Client: The target is a DUF2379 domain-containing protein from Corallococcus.

Target sequence: MVEDLEGDWHQLRTLDTRVQQGGTMALDEPLRALLRRAGPSLAMTDSEVEAGLRTPEAAMALLHEMRQRVTEGSRRLGDALHRMYRLRDQGDLDGARQQLRDVLAVEVVPYYRELAEGQLADLD

Starting binder sequence: DEEFEKFLKRMKILIKLMKKSLKEYEKNSKSDKIYLKLFKFLLNNMEEAFEKYQNNPDYRKSFPEEYRELENFYYKLKKFAKKI

Folding the sequences together gives this model.
């Protein structure tokens, strides 16, 4: 569910920030469950997630990669919507559409893709 | 201050996009949840912009009144968002 993903993504950001600031984290069952739940929402296969769960170092790398997909996807879409709005306000609808197509050319995260696709359809 | 002006410009566009997403949600008889998802995404972007500004003392020192007005509006939006 979207609400569950928002909670899991928040946990990913909080935990990764703690680790990047020098904190340590045990590869315990709550962390394993979080990474398994979040993987599909971030376009990661079960094999990729399980590979990350083999050691604490791999799990911290997997956590960071997940966090990067959350934060970079948010930034990418947010910046694209900003540019799209300005271009539409100036009467450049083709340019506005291109901003969303550029997101879709590189974005893998389903949630961000759904939002970009919806906005592109709304411009037509 | 250039940094605060960039912050204000981004916030104003975010607010316009959020208002449009709500208008589209209502126009479609609240049946198309994509517009609600967009509104919540944009609200999260607004939250992140505030957090960045709150962690940069130079922004706060430059324009405390305008900051407080935006902060009050932001909390009203969060309260509203919990109802929908």
């Amino acid at each position: 569910m979207v609400e569950d993903l928002e909670g899991d993504w928040h946990q990913l950001r909080t935990l990764d920030t703690r680790v990047q600031q020098g904190g340590t984290m045990a590869l315990d069952e709550p962390l394993r469950a979080l990474l398994r739940r979040a993987g599909p929402s971030l376009a990661m296969t079960d094999s990729e997630v399980e590979a990350g769960l083999r050691t604490p170092e791999a799990a911290m790398a997997l956590l960071h990669e997940m966090r990067q997909r959350v934060t970079e996807g948010s930034r990418r879409l947010g910046d694209a919507l900003h540019r799209m709005y300005r271009l539409r306000d100036q009467g450049d609808l083709d340019g506005a559409r291109q901003q969303l197509r550029d997101v879709l050319a590189v974005e893998v995260v389903p949630y961000y893709r759904e939002l970009a696709e919806g906005q592109l359809a709304d411009l037509d | 201050d250039e940094e605060f002006e960039k912050f204000l410009k981004r916030m104003k566009i975010l607010i316009k996009l959020m208002k449009k997403s709500l208008k589209e949600y209502e126009k479609n008889s609240k049946s198309d949840k994509i517009y609600l998802k967009l509104f919540k995404f944009l609200l999260n972007n607004m939250e992140e912009a505030f957090e960045k500004y709150q962690n940069n003392p130079d922004y706060r020192k430059s324009f405390p009144e305008e900051y407080r007005e935006l902060e009050n509006f932001y909390y009203k939006l969060k309260k509203f968002a919990k109802k929908i």

Consultant: All the structures and binding effects here are computed predictions, not measurements.

Client: What happens with lysine in place of Phe50, in the binder's second helix?

Consultant: Predicted binding is greatly reduced. Neither side chain keeps contact with the target, yet the binder shifts, and its Ile13 leaves the target's Tyr85 and Arg86. Phenylalanine may support the binder's own fold in a way that charged lysine cannot.

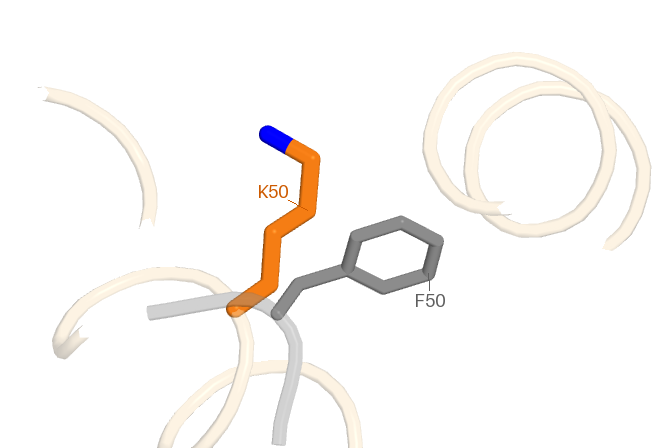
Lysine in place of Phe50, with the old side chain gray and the new orange; target residues, blue in close-ups, are too distant to appear. In every panel, a dashed line is a polar contact in that particular model; a bond that most other predictions lack is treated as absent in the text.

Client: And asparagine in place of Glu24, in the first helix?

Consultant: Predicted binding is improved, and this variant becomes the parent. Glutamate had no lasting target contact, while asparagine just brushes the target's Asp122. Removing a negative charge near that acidic residue may help.

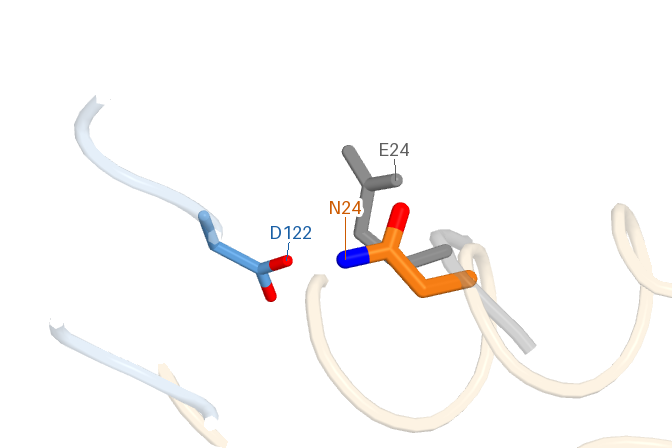
Asparagine in place of Glu24, with the target's Asp122.

Client: What about alanine in place of Leu8, tryptophan in place of Arg10, valine in place of Leu17 and alanine in place of Ser21?

Consultant: Together they improve predicted binding, and all are carried forward. Position 10 trades a salt bridge with the target's Asp79 for packing against Ser74, Arg75 and Gly78, where glycine's missing side chain plausibly leaves room for a broad ring. Val17 keeps the target's Leu81 but exchanges Tyr85 for His82, Ala21 grazes Tyr85, and position 8 stays off the interface. The binder resettles, and its Lys20 pairs with the target's Asp89. No single substitution can take the credit.

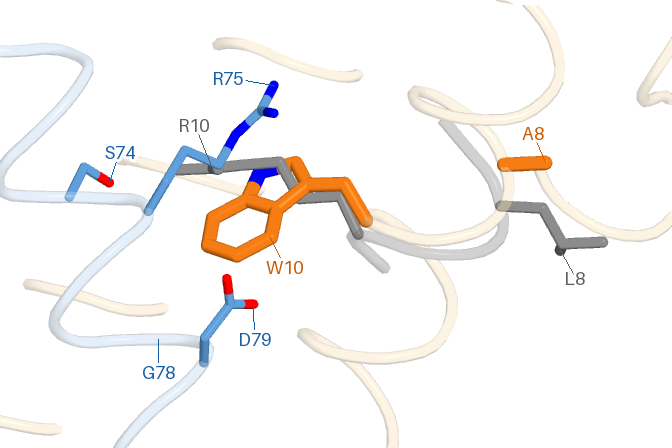
Tryptophan in place of Arg10 and alanine in place of Leu8, with the target's Ser74, Arg75, Gly78 and Asp79, and the old binder overlaid on the new pose.

Client: Suppose we put histidine in place of Tyr35, methionine in place of Lys37, alanine in place of Asn44 and leucine in place of Lys52?

Consultant: Predicted binding is reduced. Histidine loses tyrosine's hydrogen bond to the target's Asp122, and alanine loses asparagine's to the target's Glu6. Those losses may outweigh methionine's closer fit against the target's Tyr111, Glu114 and Leu115. Position 52 stays clear of the target.

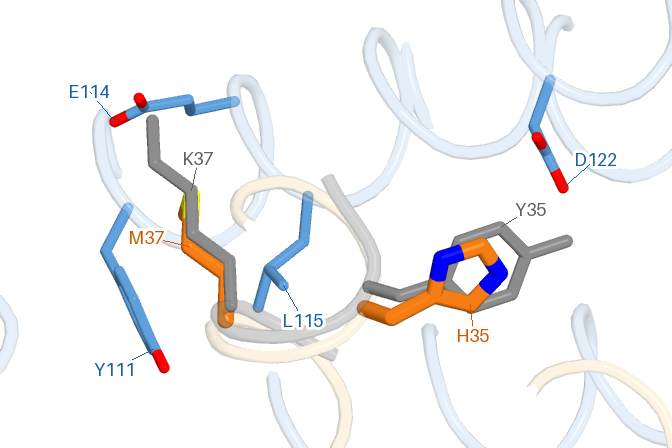
Methionine in place of Lys37 and histidine in place of Tyr35, with the target's Tyr111, Glu114, Leu115 and Asp122.

Client: How about arginine in place of Lys16 and tyrosine in place of Lys37?

Consultant: This pair reduces predicted binding. Arginine rests against the target's His82 as lysine did. Tyrosine replaces glancing contacts with packing against the target's Val2, Glu114 and Leu115, plus hydrogen bonds to Tyr111 and Glu114. The richer contacts leave the decline unexplained.

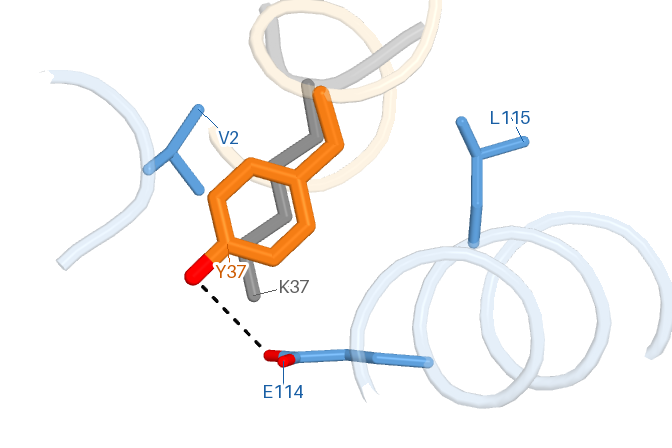
Tyrosine in place of Lys37, with the target's Val2, Glu114 and Leu115.

Client: And tyrosine in place of Ala21, with asparagine in place of Tyr35?

Consultant: The variant's predicted binding is reduced. Tyr21 only skims the target's Tyr85, as alanine did. Asn35 gives up the hydrogen bond and packing with the target's Asp122, perhaps because it is too short.

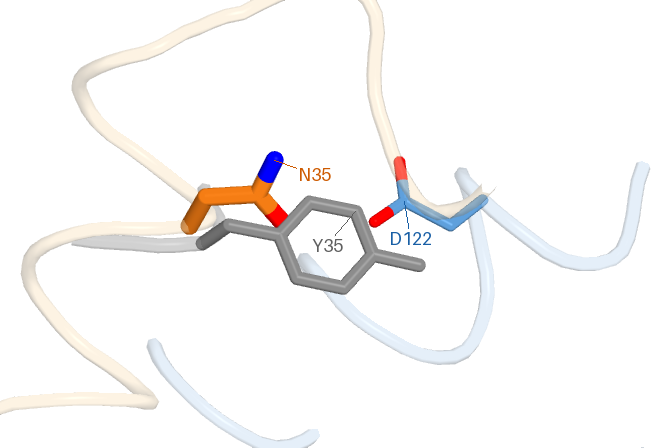
Asparagine in place of Tyr35, with the target's Asp122.

Client: What of glutamate in place of Lys23 and methionine in place of Lys37?

Consultant: Predicted binding is essentially unchanged, so the parent stays. Position 23 is off the interface either way. Methionine sits closer than lysine to the target's Tyr111, Glu114 and Leu115, but the pair brings no net gain.

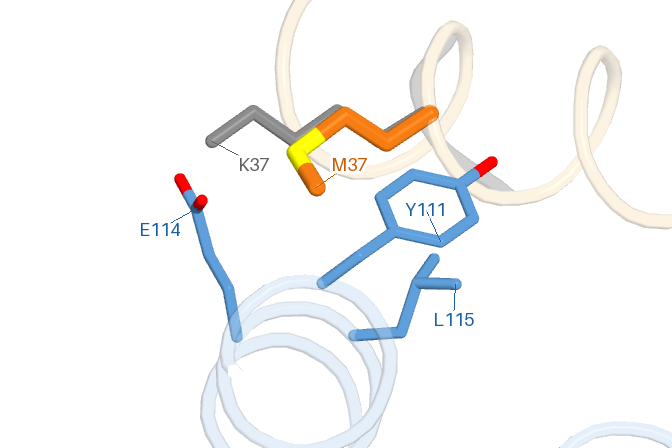
Methionine in place of Lys37, with the target's Tyr111, Glu114 and Leu115.

Client: Take lysine in place of Ile34 and aspartate in place of Asn44.

Consultant: That reduces predicted binding. Position 34 swaps packing against the target's Gly118 for a salt bridge with Asp122, which loses its packing with the binder's Tyr35. Asp44 replaces a hydrogen bond to the target's Glu6 with a likely repulsion between negative charges.

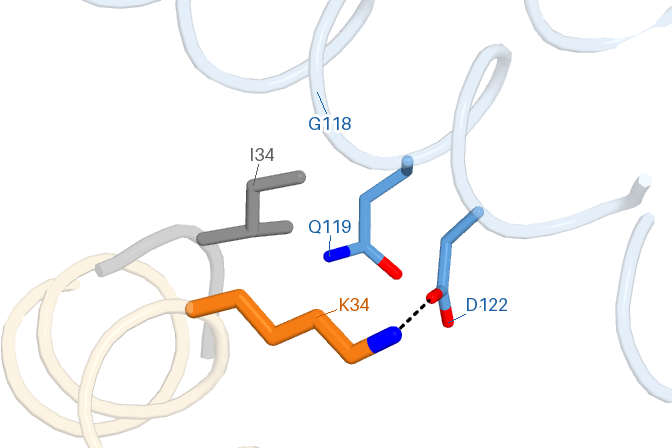
Lysine in place of Ile34, with the target's Gly118, Gln119 and Asp122.

Client: What about valine in place of Ile13, leucine in place of Phe41, tyrosine in place of Glu48 and aspartate in place of Glu51?

Consultant: Predicted binding is sharply reduced. Leu41 keeps the target's Tyr111, Tyr112 and Leu115 but no longer reaches Ser74, Leu77 or Gly78. Tyr48 hydrogen-bonds to the target's Arg67 but forfeits the salt bridge with Arg13. Either loss could matter, while positions 13 and 51 keep their contacts.

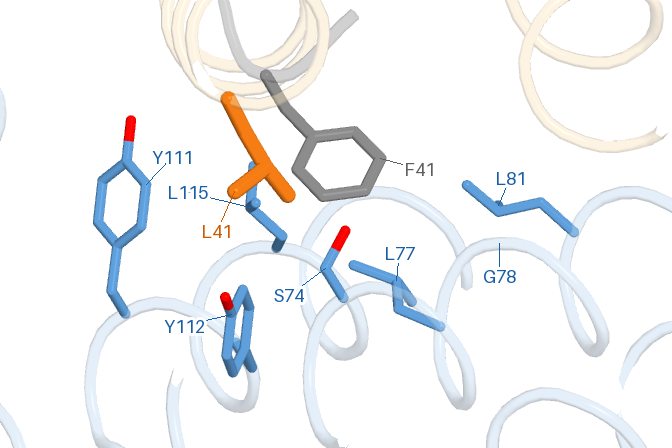
Leucine in place of Phe41, with the target's Ser74, Leu77, Gly78, Leu81, Tyr111, Tyr112 and Leu115.

Client: And alanine in place of both Leu38 and Glu48?

Consultant: Predicted binding is greatly reduced, and the variant cannot be placed reliably on the target. In the parent, Leu38 lightly touches the target's Leu81, Tyr85, Leu115 and Gln119, and Glu48 pairs with its Arg13. Alanine presumably offers too little bulk at one site and no charge at the other.

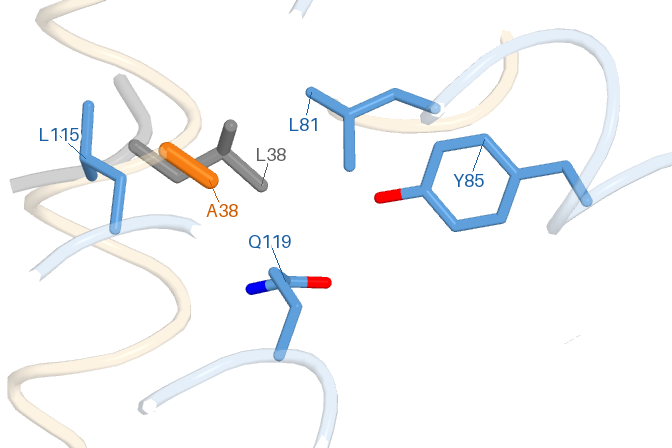
Alanine in place of Leu38, with the target's Leu81, Tyr85, Leu115 and Gln119.

Client: How does leucine in place of Phe41 fare with alanine in place of Glu51?

Consultant: Predicted binding is heavily reduced. Leucine again misses the target's Leu77 and Gly78, while Ala51 sheds only a faint contact with the target's His10. I infer that the aromatic ring is the greater loss, though neither substitution is isolated.

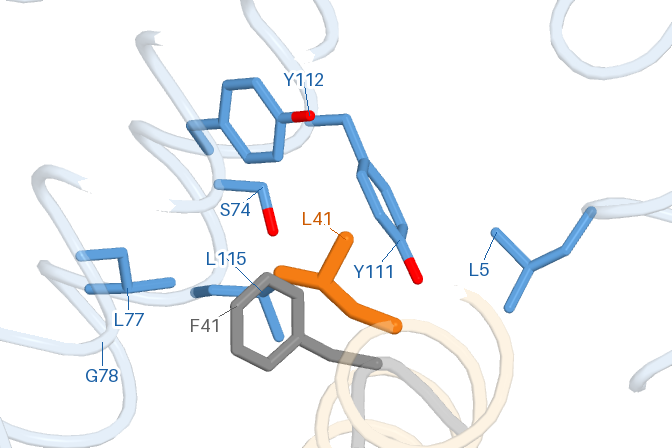
Leucine in place of Phe41, with the target's Leu5, Ser74, Leu77, Gly78, Tyr111, Tyr112 and Leu115.

Client: Consider threonine in place of Ile13, tyrosine in place of Leu38, and aspartate in place of both Asn44 and Glu48.

Consultant: Predicted binding is greatly reduced, with no dependable binding geometry to inspect. Tyrosine might crowd the space beside the target's Leu81 and Leu115, and threonine offers its His82 less nonpolar surface. Asp44 might repel the target's Glu6, and Asp48 fall short of its Arg13.

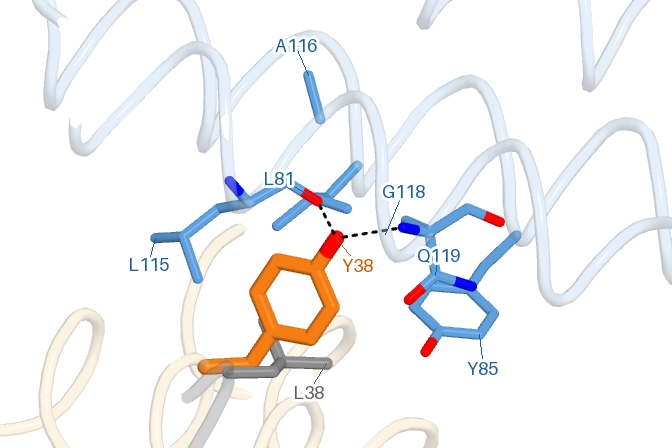
Tyrosine in place of Leu38, with the target's Leu81, Tyr85, Leu115, Ala116, Gly118 and Gln119.

Client: What about methionine in place of both Ile13 and Ala21, tyrosine in place of Asn45 and arginine in place of Glu48?

Consultant: These reduce predicted binding by a large margin. Arg48 faces the target's Arg13 with a like charge, which probably hurts. Tyr45 exchanges a hydrogen bond to the target's Ser74 for one to Asp79. Met13 extends from the target's His82 to Tyr85 and Arg86, while Met21 loses touch. The binder moves, and its Trp10 leaves the target's Arg75 and Gly78.

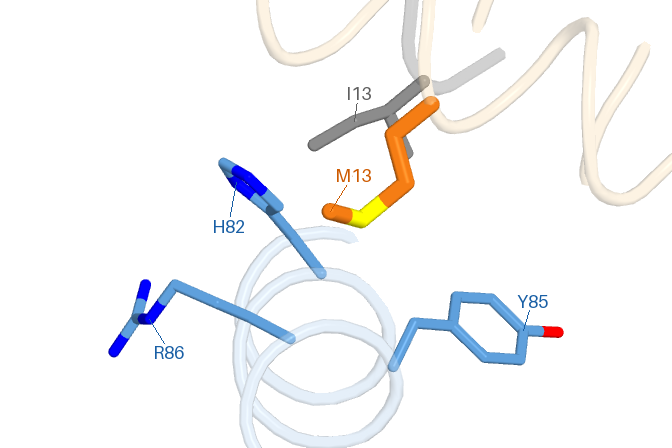
Methionine in place of Ile13, with the target's His82, Tyr85 and Arg86, and the old binder overlaid on the new pose.

Client: And glycine in place of Lys6, with alanine in place of Asn55?

Consultant: Predicted binding is improved, making this the parent. Neither position holds a target contact before or after, although the binder's Leu38 now nestles against the target's Gln119. The effect is presumably indirect, and the contacts do not reveal its cause.

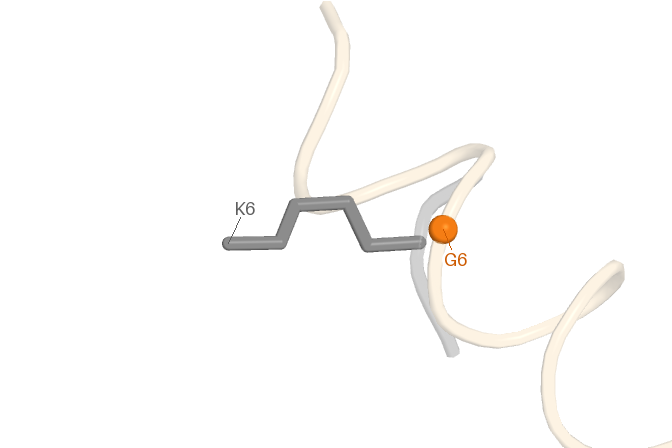
Glycine in place of Lys6, with no target residue near enough to show.

Client: Take serine in place of Ile13, lysine in place of Val17, asparagine in place of Phe41 and leucine in place of Asn45.

Consultant: Predicted binding is severely reduced, and the variant's placement is uncertain. Polar groups replace nonpolar ones that lay against the target's Leu77, Leu81, His82 and Leu115, a likely mismatch. Leucine also cannot supply Asn45's hydrogen bond to the target's Ser74.

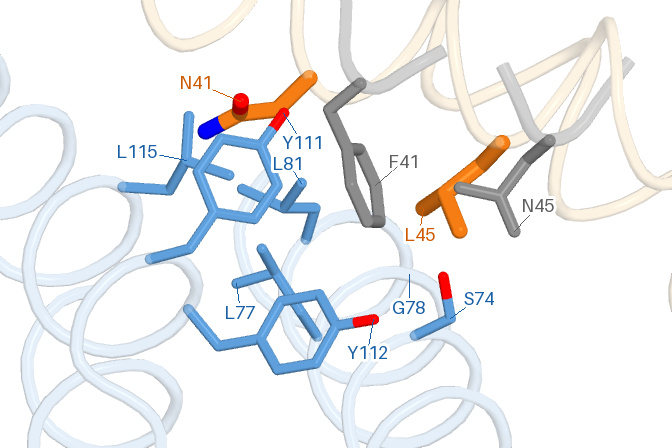
Asparagine in place of Phe41 and leucine in place of Asn45, overlaid on the parent's pose, with the target's Ser74, Leu77, Gly78, Leu81, Tyr111, Tyr112 and Leu115.

Client: What about valine in place of Ala21, leucine in place of Asn24, methionine in place of Leu38 and tryptophan in place of Phe41?

Consultant: Predicted binding is greatly reduced. Val21 and Leu24 lean on the target's Tyr85, and Met38 and Trp41 both reach its Leu81. But the hydrogen bond this parent's Asn24 makes to the target's Arg88 disappears, as does the one from the binder's Lys30 to the target's Asp124 backbone. The added bulk may prevent even seating.

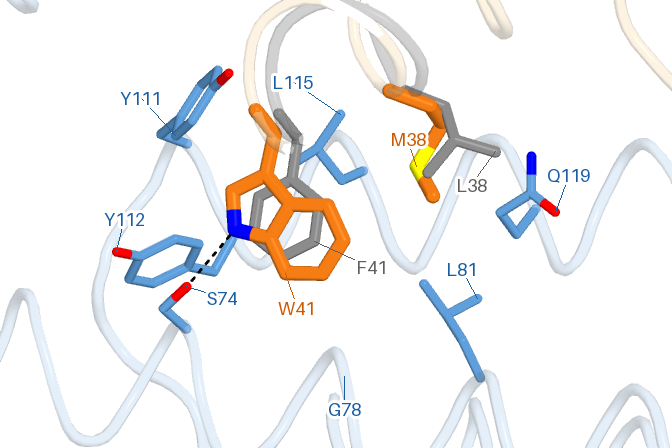
Tryptophan in place of Phe41 and methionine in place of Leu38, with the target's Ser74, Gly78, Leu81, Tyr111, Tyr112, Leu115 and Gln119.

Client: And methionine in place of Phe7, with serine in place of Lys16?

Consultant: Here predicted binding is reduced. Short serine scarcely reaches the target's His82, which lysine lay against, and the binder's Leu38 slips off the target's Gln119. Position 7 has no lasting target contact, but could contribute through the fold.

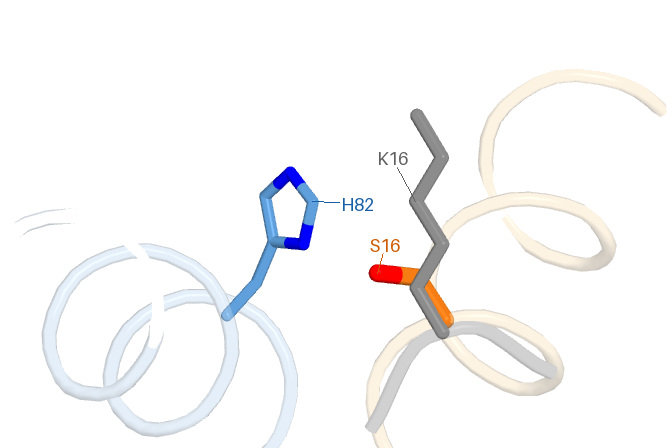
Serine in place of Lys16, with the target's His82.

Client: What does methionine in place of Lys37 do alone?

Consultant: It reduces predicted binding. In this parent, lysine forms a salt bridge with the target's Glu114. Methionine trades that for packing against Tyr111, Glu114 and Leu115, and the binder's Leu38 loses the target's Gln119. The earlier neutral pair had no such bridge to lose, which may explain the difference.

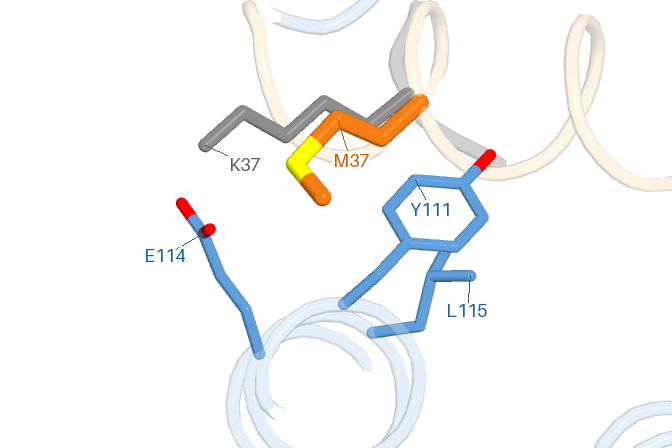
Methionine in place of Lys37, with the target's Tyr111, Glu114 and Leu115.

Client: Which design is best overall?

Consultant: The current parent, which carries Gly6, Ala8, Trp10, Val17, Ala21, Asn24 and Ala55. Its predicted binding is greatly improved over the start, and its interface is modelled with confidence.

Final binder sequence: DEEFEGFAKWMKILIKVMKKALKNYEKNSKSDKIYLKLFKFLLNNMEEAFEKYQANPDYRKSFPEEYRELENFYYKLKKFAKKI

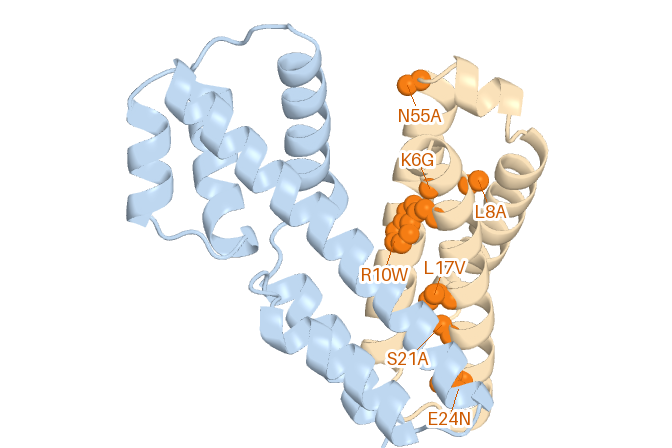
The final complex, with the target pale blue, the binder pale orange and side chains that differ from the start as orange spheres.

Client: So what does this target want from a binder?

Consultant: The predictions favor a well-fitted nonpolar center, though grouped substitutions leave most individual preferences tentative. The binder's aromatic Phe41 spans the target's Ser74, Leu77, Gly78, Tyr112 and Leu115, and Trp10 covers Ser74, Arg75 and Gly78. The binder's aliphatic Ile13 and Val17, with the long Lys16, cover the target's His82, while Ile34 and Leu38 meet its Gly118 and Gln119.

Around that center they favor complementary charges, with the binder's Lys20, Lys37 and Glu48 facing the target's Asp89, Glu114 and Arg13, respectively. The binder's Asn24, Tyr35 and Asn45 supply hydrogen bonds to the target's Arg88, Asp122 and Ser74.

They argue against resizing Phe41 or Leu38, making the center polar, placing like charges beside the target's Glu6 or Arg13, and putting lysine in place of the binder's Phe50. Extra contacts alone are no guarantee of better predicted binding.